# Antibody contacts on the helical face of a tail assembly chaperone

The surface covered by the antibody Fv was a largely helical face of a bacterial tail assembly chaperone, where exposed hydrophobic side chains lay among serines and charged residues. All structures were modelled, and every outcome is a prediction drawn from them rather than a measurement.

Target sequence: MSDNHLTADELLAGAQARYAVTIPAEIVQPGQATATARELVVQLQPITIGTFQLIMRAAKQDSSLIPLLLIKEALVEPSLSLEQVKRMHLGMVDFLIAHIREISGMTEKKSH

Starting design: VH: EVQLVQSGAEVKKPGASVKVSCKASGYTSATGFDYWVRQAPGQGLEWIGEIIDDFGVINFNEKFKSRATLTVDTSTSTAYLELSSLRSEDTAVYYCARGLYFAYWGQGTLVTVSS VL: DIQMTQSPSSLSASVGDRVTITCKASQNIDDSLAWFQQKPGKAPKGLIYSADMFFSGVPSRFSGSGSGTDFTLTISSLQPEDFATYYCQQSYNLPLTFGQGTKVEIK

Predicted starting complex, target first:
């Protein structure tokens, strides 16, 4: 009889992945002349359940910190401080959070 | 851009409940913040509460916690505020707002509570 | 609860004037402060978040400054369309609270 157990390494492998994400020029520099705008590529990592729990505890009195802390923890390259993340345009925050949720398995299921 | 459309004006008697809806069009906010604020005639803005459904967060101003219910229907992109046990002091324009830092606002829903 | 106190409660000014509105928090809120504009009969509209960051489409004559407990909204050259009530709002701690508002009237 074969053994069908998953190893701990197999169960945890996805948490180590890195994802290159291209940020469109219009999000990098909203409202700028297109001739000067450039795409940027960043590296993201998934948010683990343990990290998510730490973020939720850190943000208990200020829910606006949740997306900012998610970005701070998920963004591997470039690595930013919370103070630097707070200086992002809101369009950049929305863009990054959408990708962080997707790579971390926090997206809604499709209808149909 | 984002458009938030709220349900129409309501006239209620004291003790009744009201349910205000807020439907988004042309928008998908990844942060998922839904806020509710009210403004009594001639007065300032008062935060009622927030729901951030994707993160499992619901917070209320303690003043409303026993009477307010916040829900989201993600399939229709609609948020709801239900306020029960209405009093004349609850007469106000009720606003929804969405997105981090109250980025987008609905047009407001007048709720009038009178005998 | 964090109290937000605005000054002045109302003011009258001419087109072209520099207008300054202040907001004082009852305790430190770091830079977790936003400014909103509300015209009669309309919903509020965001101007400034995080003390000095602009919402999309806000004219450059608006600016915010401050940190800690003392914050300022400045309109460098008042325009006829700036007739409105202005509110500050803190997001540092629950419950979220607004200032009482500053009504700006154009002479």
């Amino acid at each position: 009889m074969s053994d069908n157990h998953l190893t701990a390494d197999e169960l945890l492998a996805g948490a180590q992945a890195r994802y290159a994400v291209t940020i469109p020029a219009e999000i990098v520099q909203p409202g700028q002349a297109t001739a000067t705008a450039r795409e940027l590529v960043v590296q993201l990592q998934p948010i683990t359940i343990g990290t998510f729990q730490l973020i939720m505890r850190a943000a208990k009195q200020d829910s606006s910190l949740i997306p900012l802390l998610l970005i701070k923890e998920a963004l591997v390259e470039p690595s930013l401080s919370l103070e630097q993340v707070k200086r992002m345009h809101l369009g950049m925050v929305d863009f990054l959070i959408a990708h962080i949720r997707e790579i971390s398995g926090m997206t809604e299921k499709k209808s149909h | 851009e984002v458009q938030l459309v709220q349900s129409g004006a309501e006239v209620k008697k004291p003790g009744a409940s009201v349910k205000v809806s807020c439907k988004a069009s042309g928008y998908t906010s990844a942060t998922g913040f839904d806020y509710w604020v009210r403004q009594a005639p001639g007065q300032g803005l008062e935060w009622i509460g927030e729901i951030i459904d994707d993160f499992g967060v619901i917070n209320f101003n303690e003043k409303f916690k026993s009477r307010a219910t916040l829900t989201v229907d993600t399939s229709t992109s609609t948020a709801y505020l239900e306020l029960s046990s209405l009093r004349s002091e609850d007469t106000a324009v009720y606003y929804c707002a969405r997105g981090l830092y109250f980025a987008y606002w609905g047009q407001g829903t007048l709720v009038t509570v009178s005998s | 609860d964090i109290q937000m106190t605005q000054s002045p409660s109302s003011l009258s000014a001419s087109v072209g004037d520099r207008v300054t509105i202040t907001c004082k928090a009852s305790q430190n809120i770091d830079d977790s402060l936003a400014w909103f504009q509300q015209k009669p009969g309309k919903a509020p509209k965001g101007l400034i978040y995080s003390a000095d960051m602009f919402f999309s489409g806000v004219p450059s004559r608006f600016s915010g400054s401050g940190s800690g407990t003392d914050f300022t909204l400045t309109i460098s050259s008042l325009q006829p369309e700036d007739f409105a009530t202005y509110y500050c709002q803190q997001s540092y701690n629950l419950p979220l609270t607004f200032g009482q508002g500053t009504k700006v009237e154009i002479k």

Antibody residues are marked HC (heavy chain) or LC (light chain), and unmarked residues belong to the target. Numbering is sequential along each chain. Each trial was built on, and compared with, the best design so far.

## The framework and the loops around Pro67 and Leu90

The first trial combined HC Tyr27→Ile / LC Tyr49→Asp. HC Tyr27 had only grazed target Asp94, whereas LC Tyr49 packed against Leu90 and hydrogen-bonded to the Met88 backbone. Predicted binding was greatly reduced, and no reliable pose emerged. A short, charged aspartate is probably a poor cover for a leucine, although the two mutations were not separated.

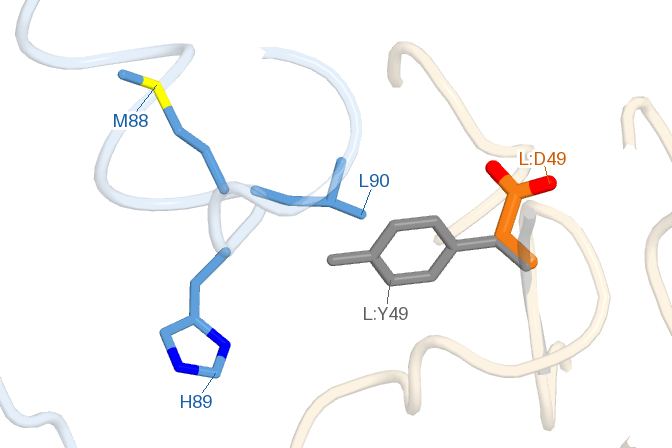
LC Tyr49→Asp overlaid on the earlier pose near target Met88, His89 and Leu90, with the old side chain gray, the new one orange and target residues blue. Here and below, any dashes link polar atoms that lie close in one sampled model; the text follows the consensus of the predictions, so the two can differ.

The second trial introduced HC Ala30→Ser / HC Leu100→Phe / LC Ser91→Lys. HC Ala30 had nestled against Asp94, Ile97 and Ala98, its backbone bonded to Arg101. HC Leu100 touched Ser64, Pro67 and Leu90, while LC Ser91 brushed Asp62 and Ser64. The modelled interface deteriorated severely and the antibody could not be placed with confidence, perhaps because larger side chains crowded closely fitted sites.

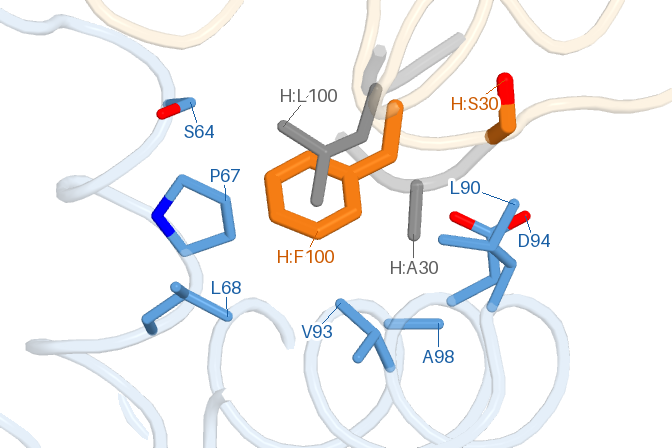
HC Leu100→Phe / HC Ala30→Ser beside target Ser64, Pro67, Leu90, Asp94 and Ala98.

In the third trial, HC Ser29→Tyr / HC Ile52→Tyr / HC Val57→Trp replaced peripheral residues, which respectively skimmed Asp94, Ser63 and the Met56–Ser63–Ile66 patch. The variant was predicted to bind far more weakly. HC Tyr52 reached Ile66 and HC Trp57 spread across the patch, but HC Thr31 left Pro67 and HC Asn59 lost its hydrogen bond to Ser63. The added rings may together have displaced neighbouring contacts.

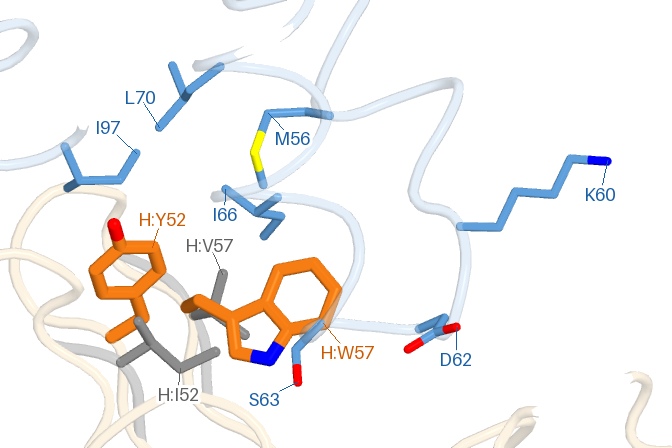
HC Val57→Trp / HC Ile52→Tyr with target Met56, Asp62, Ser63 and Ile66.

HC Ala30→Phe / LC Ser91→Lys / LC Leu94→Ser followed, revisiting the alanine beside Ile97 and the serine near Asp62. LC Leu94 had packed on Gln61 and shared a backbone hydrogen bond with it. The modelled interaction got weaker. HC Phe30 lay against Leu90 and Asp94, away from Ile97, Ala98 and Arg101, suggesting that a ring did not fit the alanine's site. LC Lys91 still made only glancing contact, and LC Ser94 kept just the backbone bond.

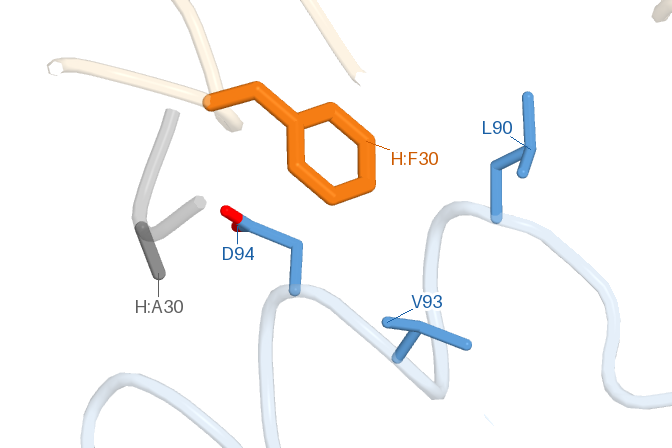
HC Ala30→Phe near target Leu90, Val93 and Asp94, with the old binder overlaid on the new pose.

The fifth trial made HC Phe55→Ser / LC Phe55→Val / LC Leu94→Thr. The HC ring had covered Phe52, Ile66 and Leu70, the LC ring Leu90, and the leucine Gln61. This combination was expected to reduce affinity sharply, and it gave no dependable pose. Removing both rings plausibly stripped cover from the hydrophobic patches.

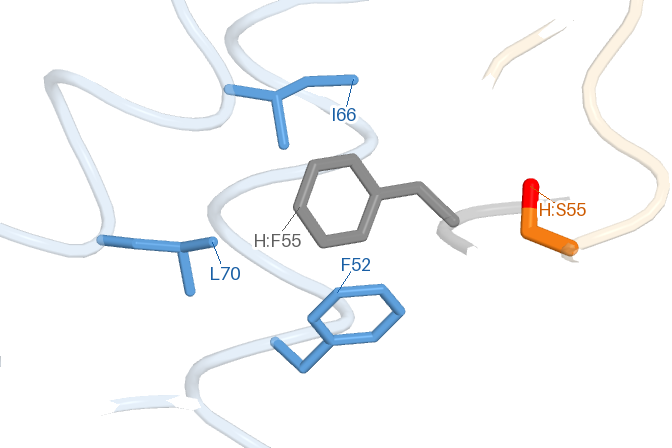
HC Phe55→Ser overlaid on the earlier pose beside target Phe52, Ile66 and Leu70.

## The heavy-chain loops from Ser63 to Arg101

HC Phe33 rested on Ser63, Ser64 and Pro67, with HC Ile52 just reaching Ser63. With HC Phe33→Trp / HC Ile52→Phe, predicted binding was much reduced. The pose became uncertain, possibly because both enlarged residues competed for space near Ser63.

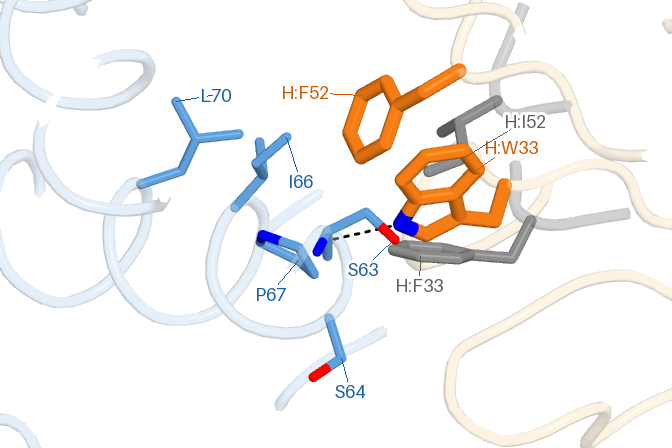
HC Phe33→Trp / HC Ile52→Phe with target Ser63, Ser64, Ile66 and Pro67.

The seventh trial, HC Phe33→Met / HC Asp53→Pro, changed the same ring and an aspartate with no persistent target contact. The modelled interface improved, and both mutations were carried forward. HC Met33 retained Ser63 and Pro67, and HC Phe55 gained Met56, although the HC Asn59 bond to Ser63 disappeared. HC Pro53 made no lasting contact either. It may have stiffened its loop, but neither mutation could be credited alone.

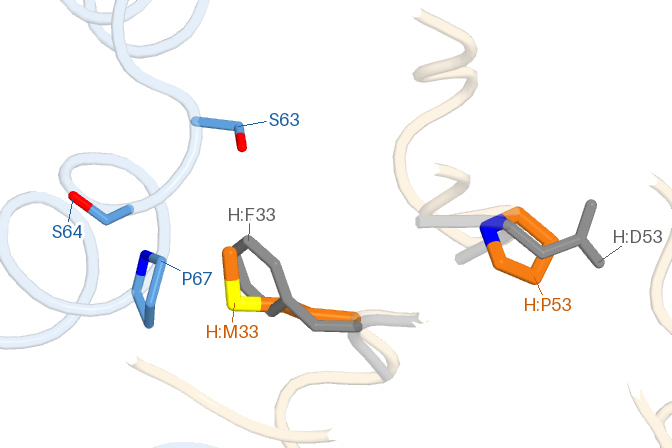
HC Phe33→Met / HC Asp53→Pro shown with target Ser63, Ser64 and Pro67.

Next, HC Asp54→Val replaced a residue that packed against Arg101 and formed a salt bridge with it. This variant was predicted to bind more tightly and became the best design so far. The valine packed on Arg101 and Met106 and made a backbone hydrogen bond to Glu108, while HC Met33 drew away from Ser63 and HC Phe55 from Met56. Exposed salt bridges often contribute little, and a neutral, nonpolar residue probably suited a site flanked by methionine and glutamate.

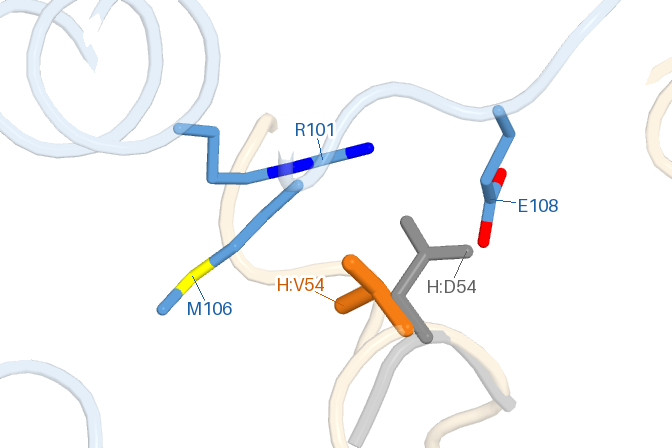
HC Asp54→Val among target Arg101, Met106 and Glu108.

## The rim near Asp94 and the adjoining contacts

The ninth trial comprised HC Ser29→Ile / HC Val57→Leu / LC Tyr49→Gly. By then the serine hydrogen-bonded to Asp94, the valine skimmed Met56 and Ile66, and the tyrosine still held Met88 and Leu90. The modelled interaction got much weaker. HC Leu57 packed on Met56, but HC Ile29 could not keep the hydrogen bond and LC Gly49 had no steady contact. HC Tyr101 also left Leu90, and the salt bridge from LC Asp52 to Arg87 broke, suggesting that the tyrosine had supported its neighbours.

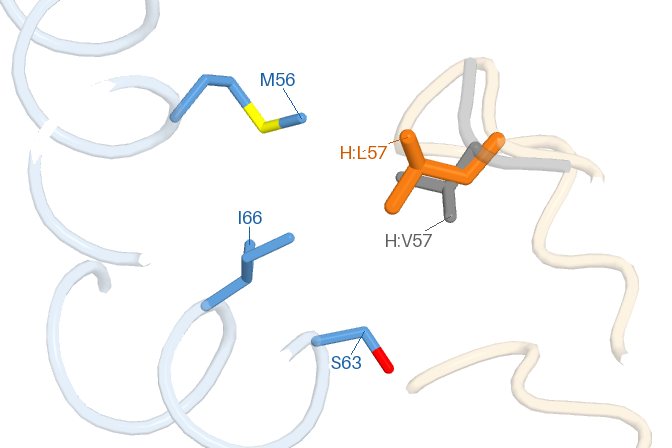
HC Val57→Leu near target Met56, Ser63 and Ile66.

HC Tyr27→Asn altered only the tyrosine that grazed Asp94. Predicted binding was essentially unchanged, and the mutation was not kept. The asparagine made no lasting contact, implying that the ring had contributed little.

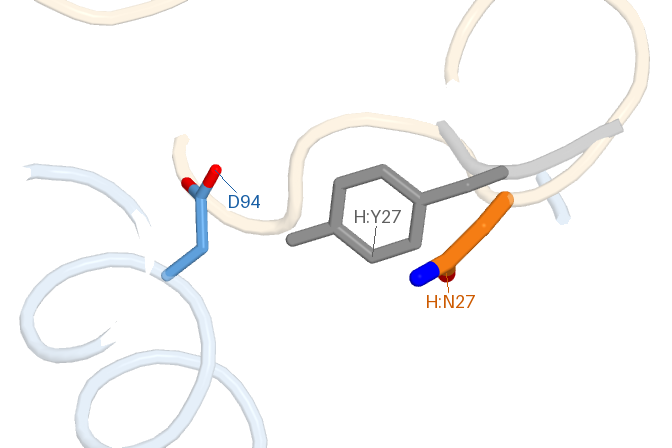
HC Tyr27→Asn beside target Asp94.

HC Tyr27→Trp placed a larger ring at the same marginal contact. The modelled interface was about as good as before, so tyrosine stayed. The tryptophan packed on Asp94, which also gained a bond from the HC Ala30 backbone, but these additions at the rim apparently counted for little.

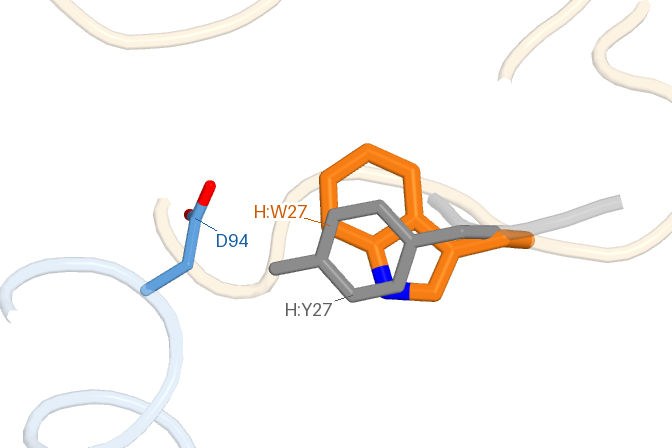
HC Tyr27→Trp beside target Asp94.

The twelfth trial joined HC Ala30→Asn / HC Thr31→Asn / HC Glu50→Lys. The alanine had fitted against Asp94, Ile97 and Ala98, the threonine lay on Pro67, and the glutamate hydrogen-bonded to Ser63. The mutations were expected to reduce affinity greatly, and no credible pose was found. Polar amides at partly hydrophobic sites, the charge reversal, or both could have been responsible.

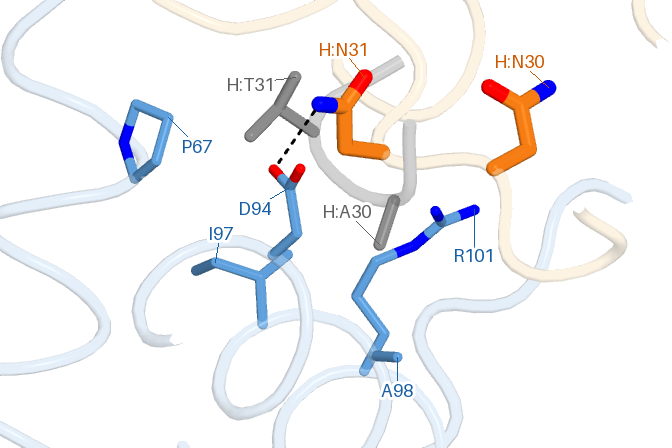
HC Ala30→Asn / HC Thr31→Asn with target Pro67, Asp94, Ile97, Ala98 and Arg101.

HC Tyr27→Lys put a positive charge where the tyrosine brushed Asp94. Predicted binding hardly moved, and tyrosine was again retained. The lysine formed no stable contact with the aspartate, probably remaining in solvent.

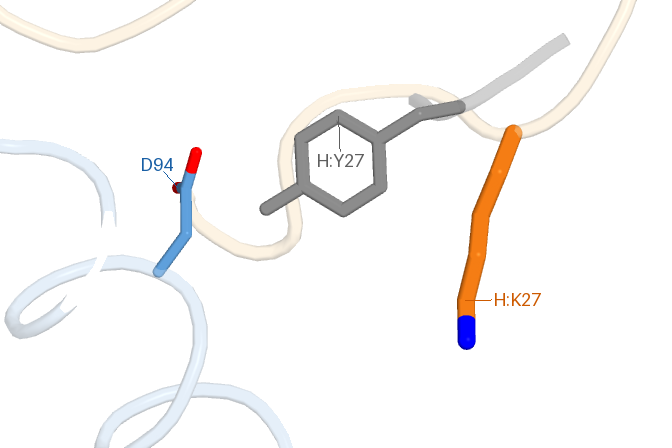
HC Tyr27→Lys beside target Asp94.

## The patch from Met56 to Pro67

The fourteenth trial made HC Met33→Phe / HC Val57→Phe / LC Leu94→Ala. The methionine had packed on Pro67 and the leucine on Gln61, while the valine scarcely reached Met56 and Ile66. The modelled interaction got stronger, and all three mutations were adopted. HC Phe57 covered Met56, Lys60, Ser63 and Ile66, the restored HC Phe33 touched Ser63 and Pro67, and LC Ala94 both packed on Gln61 and bonded to its backbone. HC Phe55 also gained Met56 and Arg101. Fuller cover of this patch was a plausible cause, though no mutation was isolated.

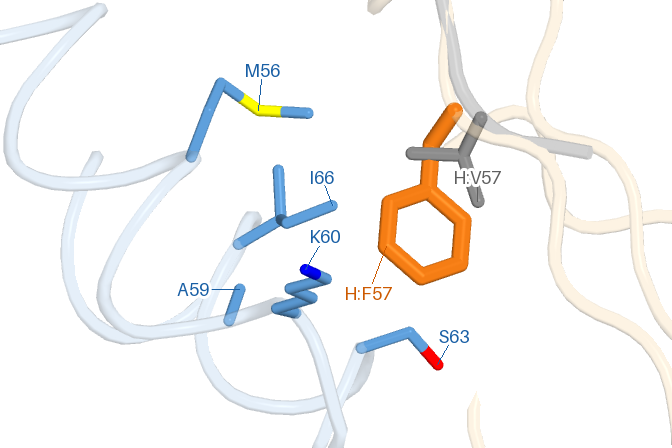
HC Val57→Phe with target Met56, Ala59, Lys60, Ser63 and Ile66.

HC Phe57→Trp then enlarged the ring lying across Met56, Lys60, Ser63 and Ile66. Predicted binding remained much the same, and phenylalanine was kept. Tryptophan added Ala59, while the salt bridge from LC Asp31 to Lys86 was lost. Either ring evidently fitted here, so this tryptophan alone was unlikely to explain the third trial.

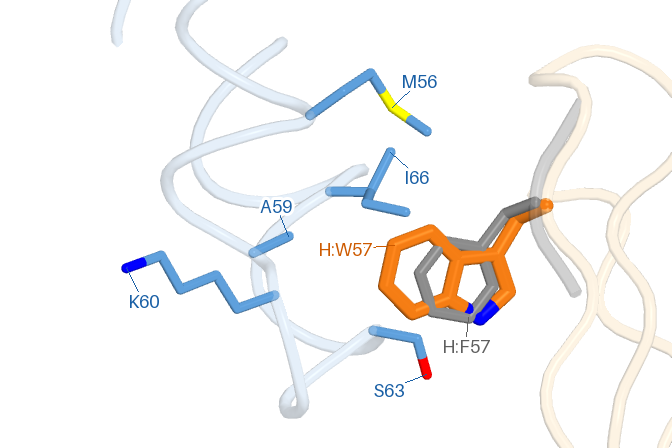
HC Phe57→Trp with target Met56, Ala59, Lys60, Ser63 and Ile66.

HC Phe33→Trp, now on its own, replaced the ring on Ser63 and Pro67. The modelled interface deteriorated markedly. Tryptophan hydrogen-bonded to Ser63 and reached Ser64, but HC Thr31 lost Pro67. The contacts did not account for so large a drop, though crowding would agree with the sixth trial.

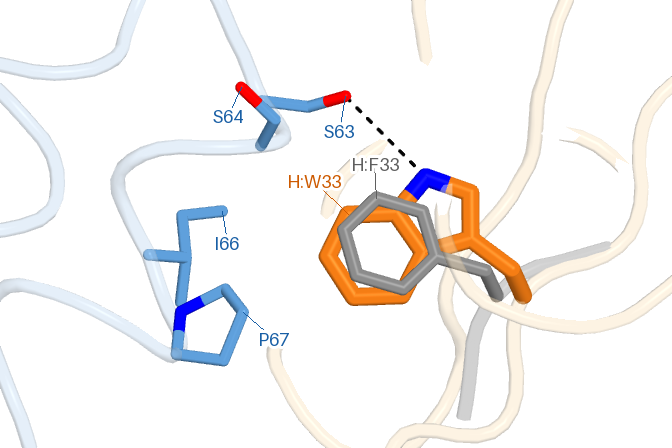
HC Phe33→Trp against target Ser63, Ser64, Ile66 and Pro67.

HC Phe33→Tyr added just a hydroxyl to the ring on Ser63 and Pro67. The variant was predicted to bind more weakly and was set aside. Tyrosine bonded to the Ser63 backbone, but HC Leu100 lost Pro67 and HC Ala30 lost Asp94, suggesting little room beyond a phenyl ring.

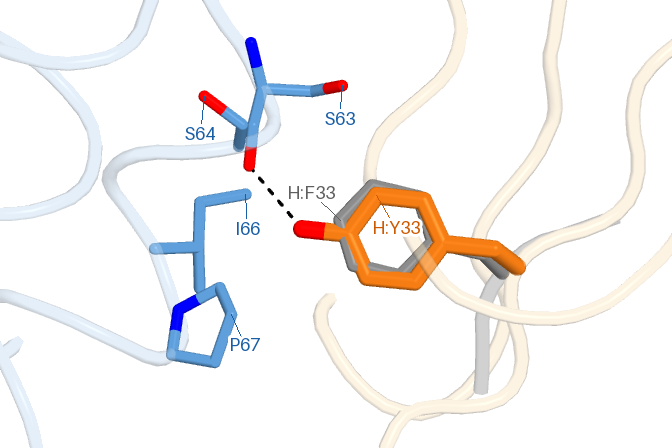
HC Phe33→Tyr against target Ser63, Ser64, Ile66 and Pro67.

## What the target wants from a binder

The best design overall came from the fourteenth trial and carried HC Asp53→Pro / HC Asp54→Val / HC Val57→Phe / LC Leu94→Ala. Its interface was modelled with confidence, and it was predicted to bind far more tightly than the starting design.

Final design: VH: EVQLVQSGAEVKKPGASVKVSCKASGYTSATGFDYWVRQAPGQGLEWIGEIIPVFGFINFNEKFKSRATLTVDTSTSTAYLELSSLRSEDTAVYYCARGLYFAYWGQGTLVTVSS VL: DIQMTQSPSSLSASVGDRVTITCKASQNIDDSLAWFQQKPGKAPKGLIYSADMFFSGVPSRFSGSGSGTDFTLTISSLQPEDFATYYCQQSYNAPLTFGQGTKVEIK

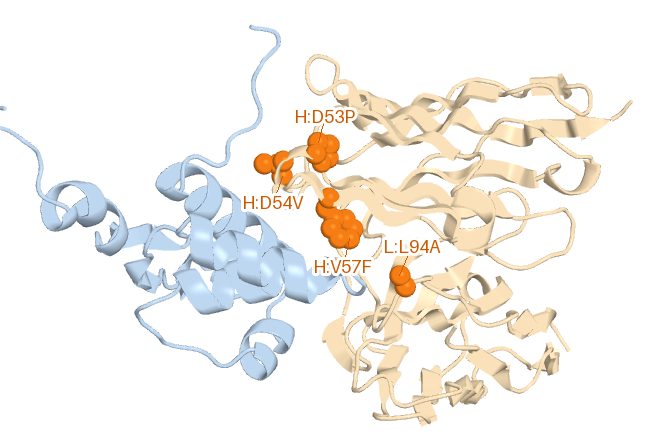
The final complex, with the target pale blue, the binder pale orange and side chains that differ from the start as orange spheres.

The predictions favoured hydrophobic cover matched to the available space: HC Phe55 over Phe52, Ile66 and Leu70, phenylalanine or tryptophan at HC 57 over Met56, and valine rather than aspartate at HC 54 beside Arg101 and Met106. Against Pro67, HC 33 accommodated phenylalanine or methionine, while tyrosine and especially tryptophan were disfavoured. HC 27 tolerated aromatic, polar and charged residues alike.

On evidence from combined mutations only, the predictions also favoured keeping a small alanine at HC 30, the hydrogen-bonding HC Ser29 and HC Glu50, and HC Leu100, LC Tyr49 and LC Phe55 around Leu90. They argued against stripping the rings from the hydrophobic patches, enlarging several residues at once, or adding a hydrogen bond at the expense of neighbouring packing.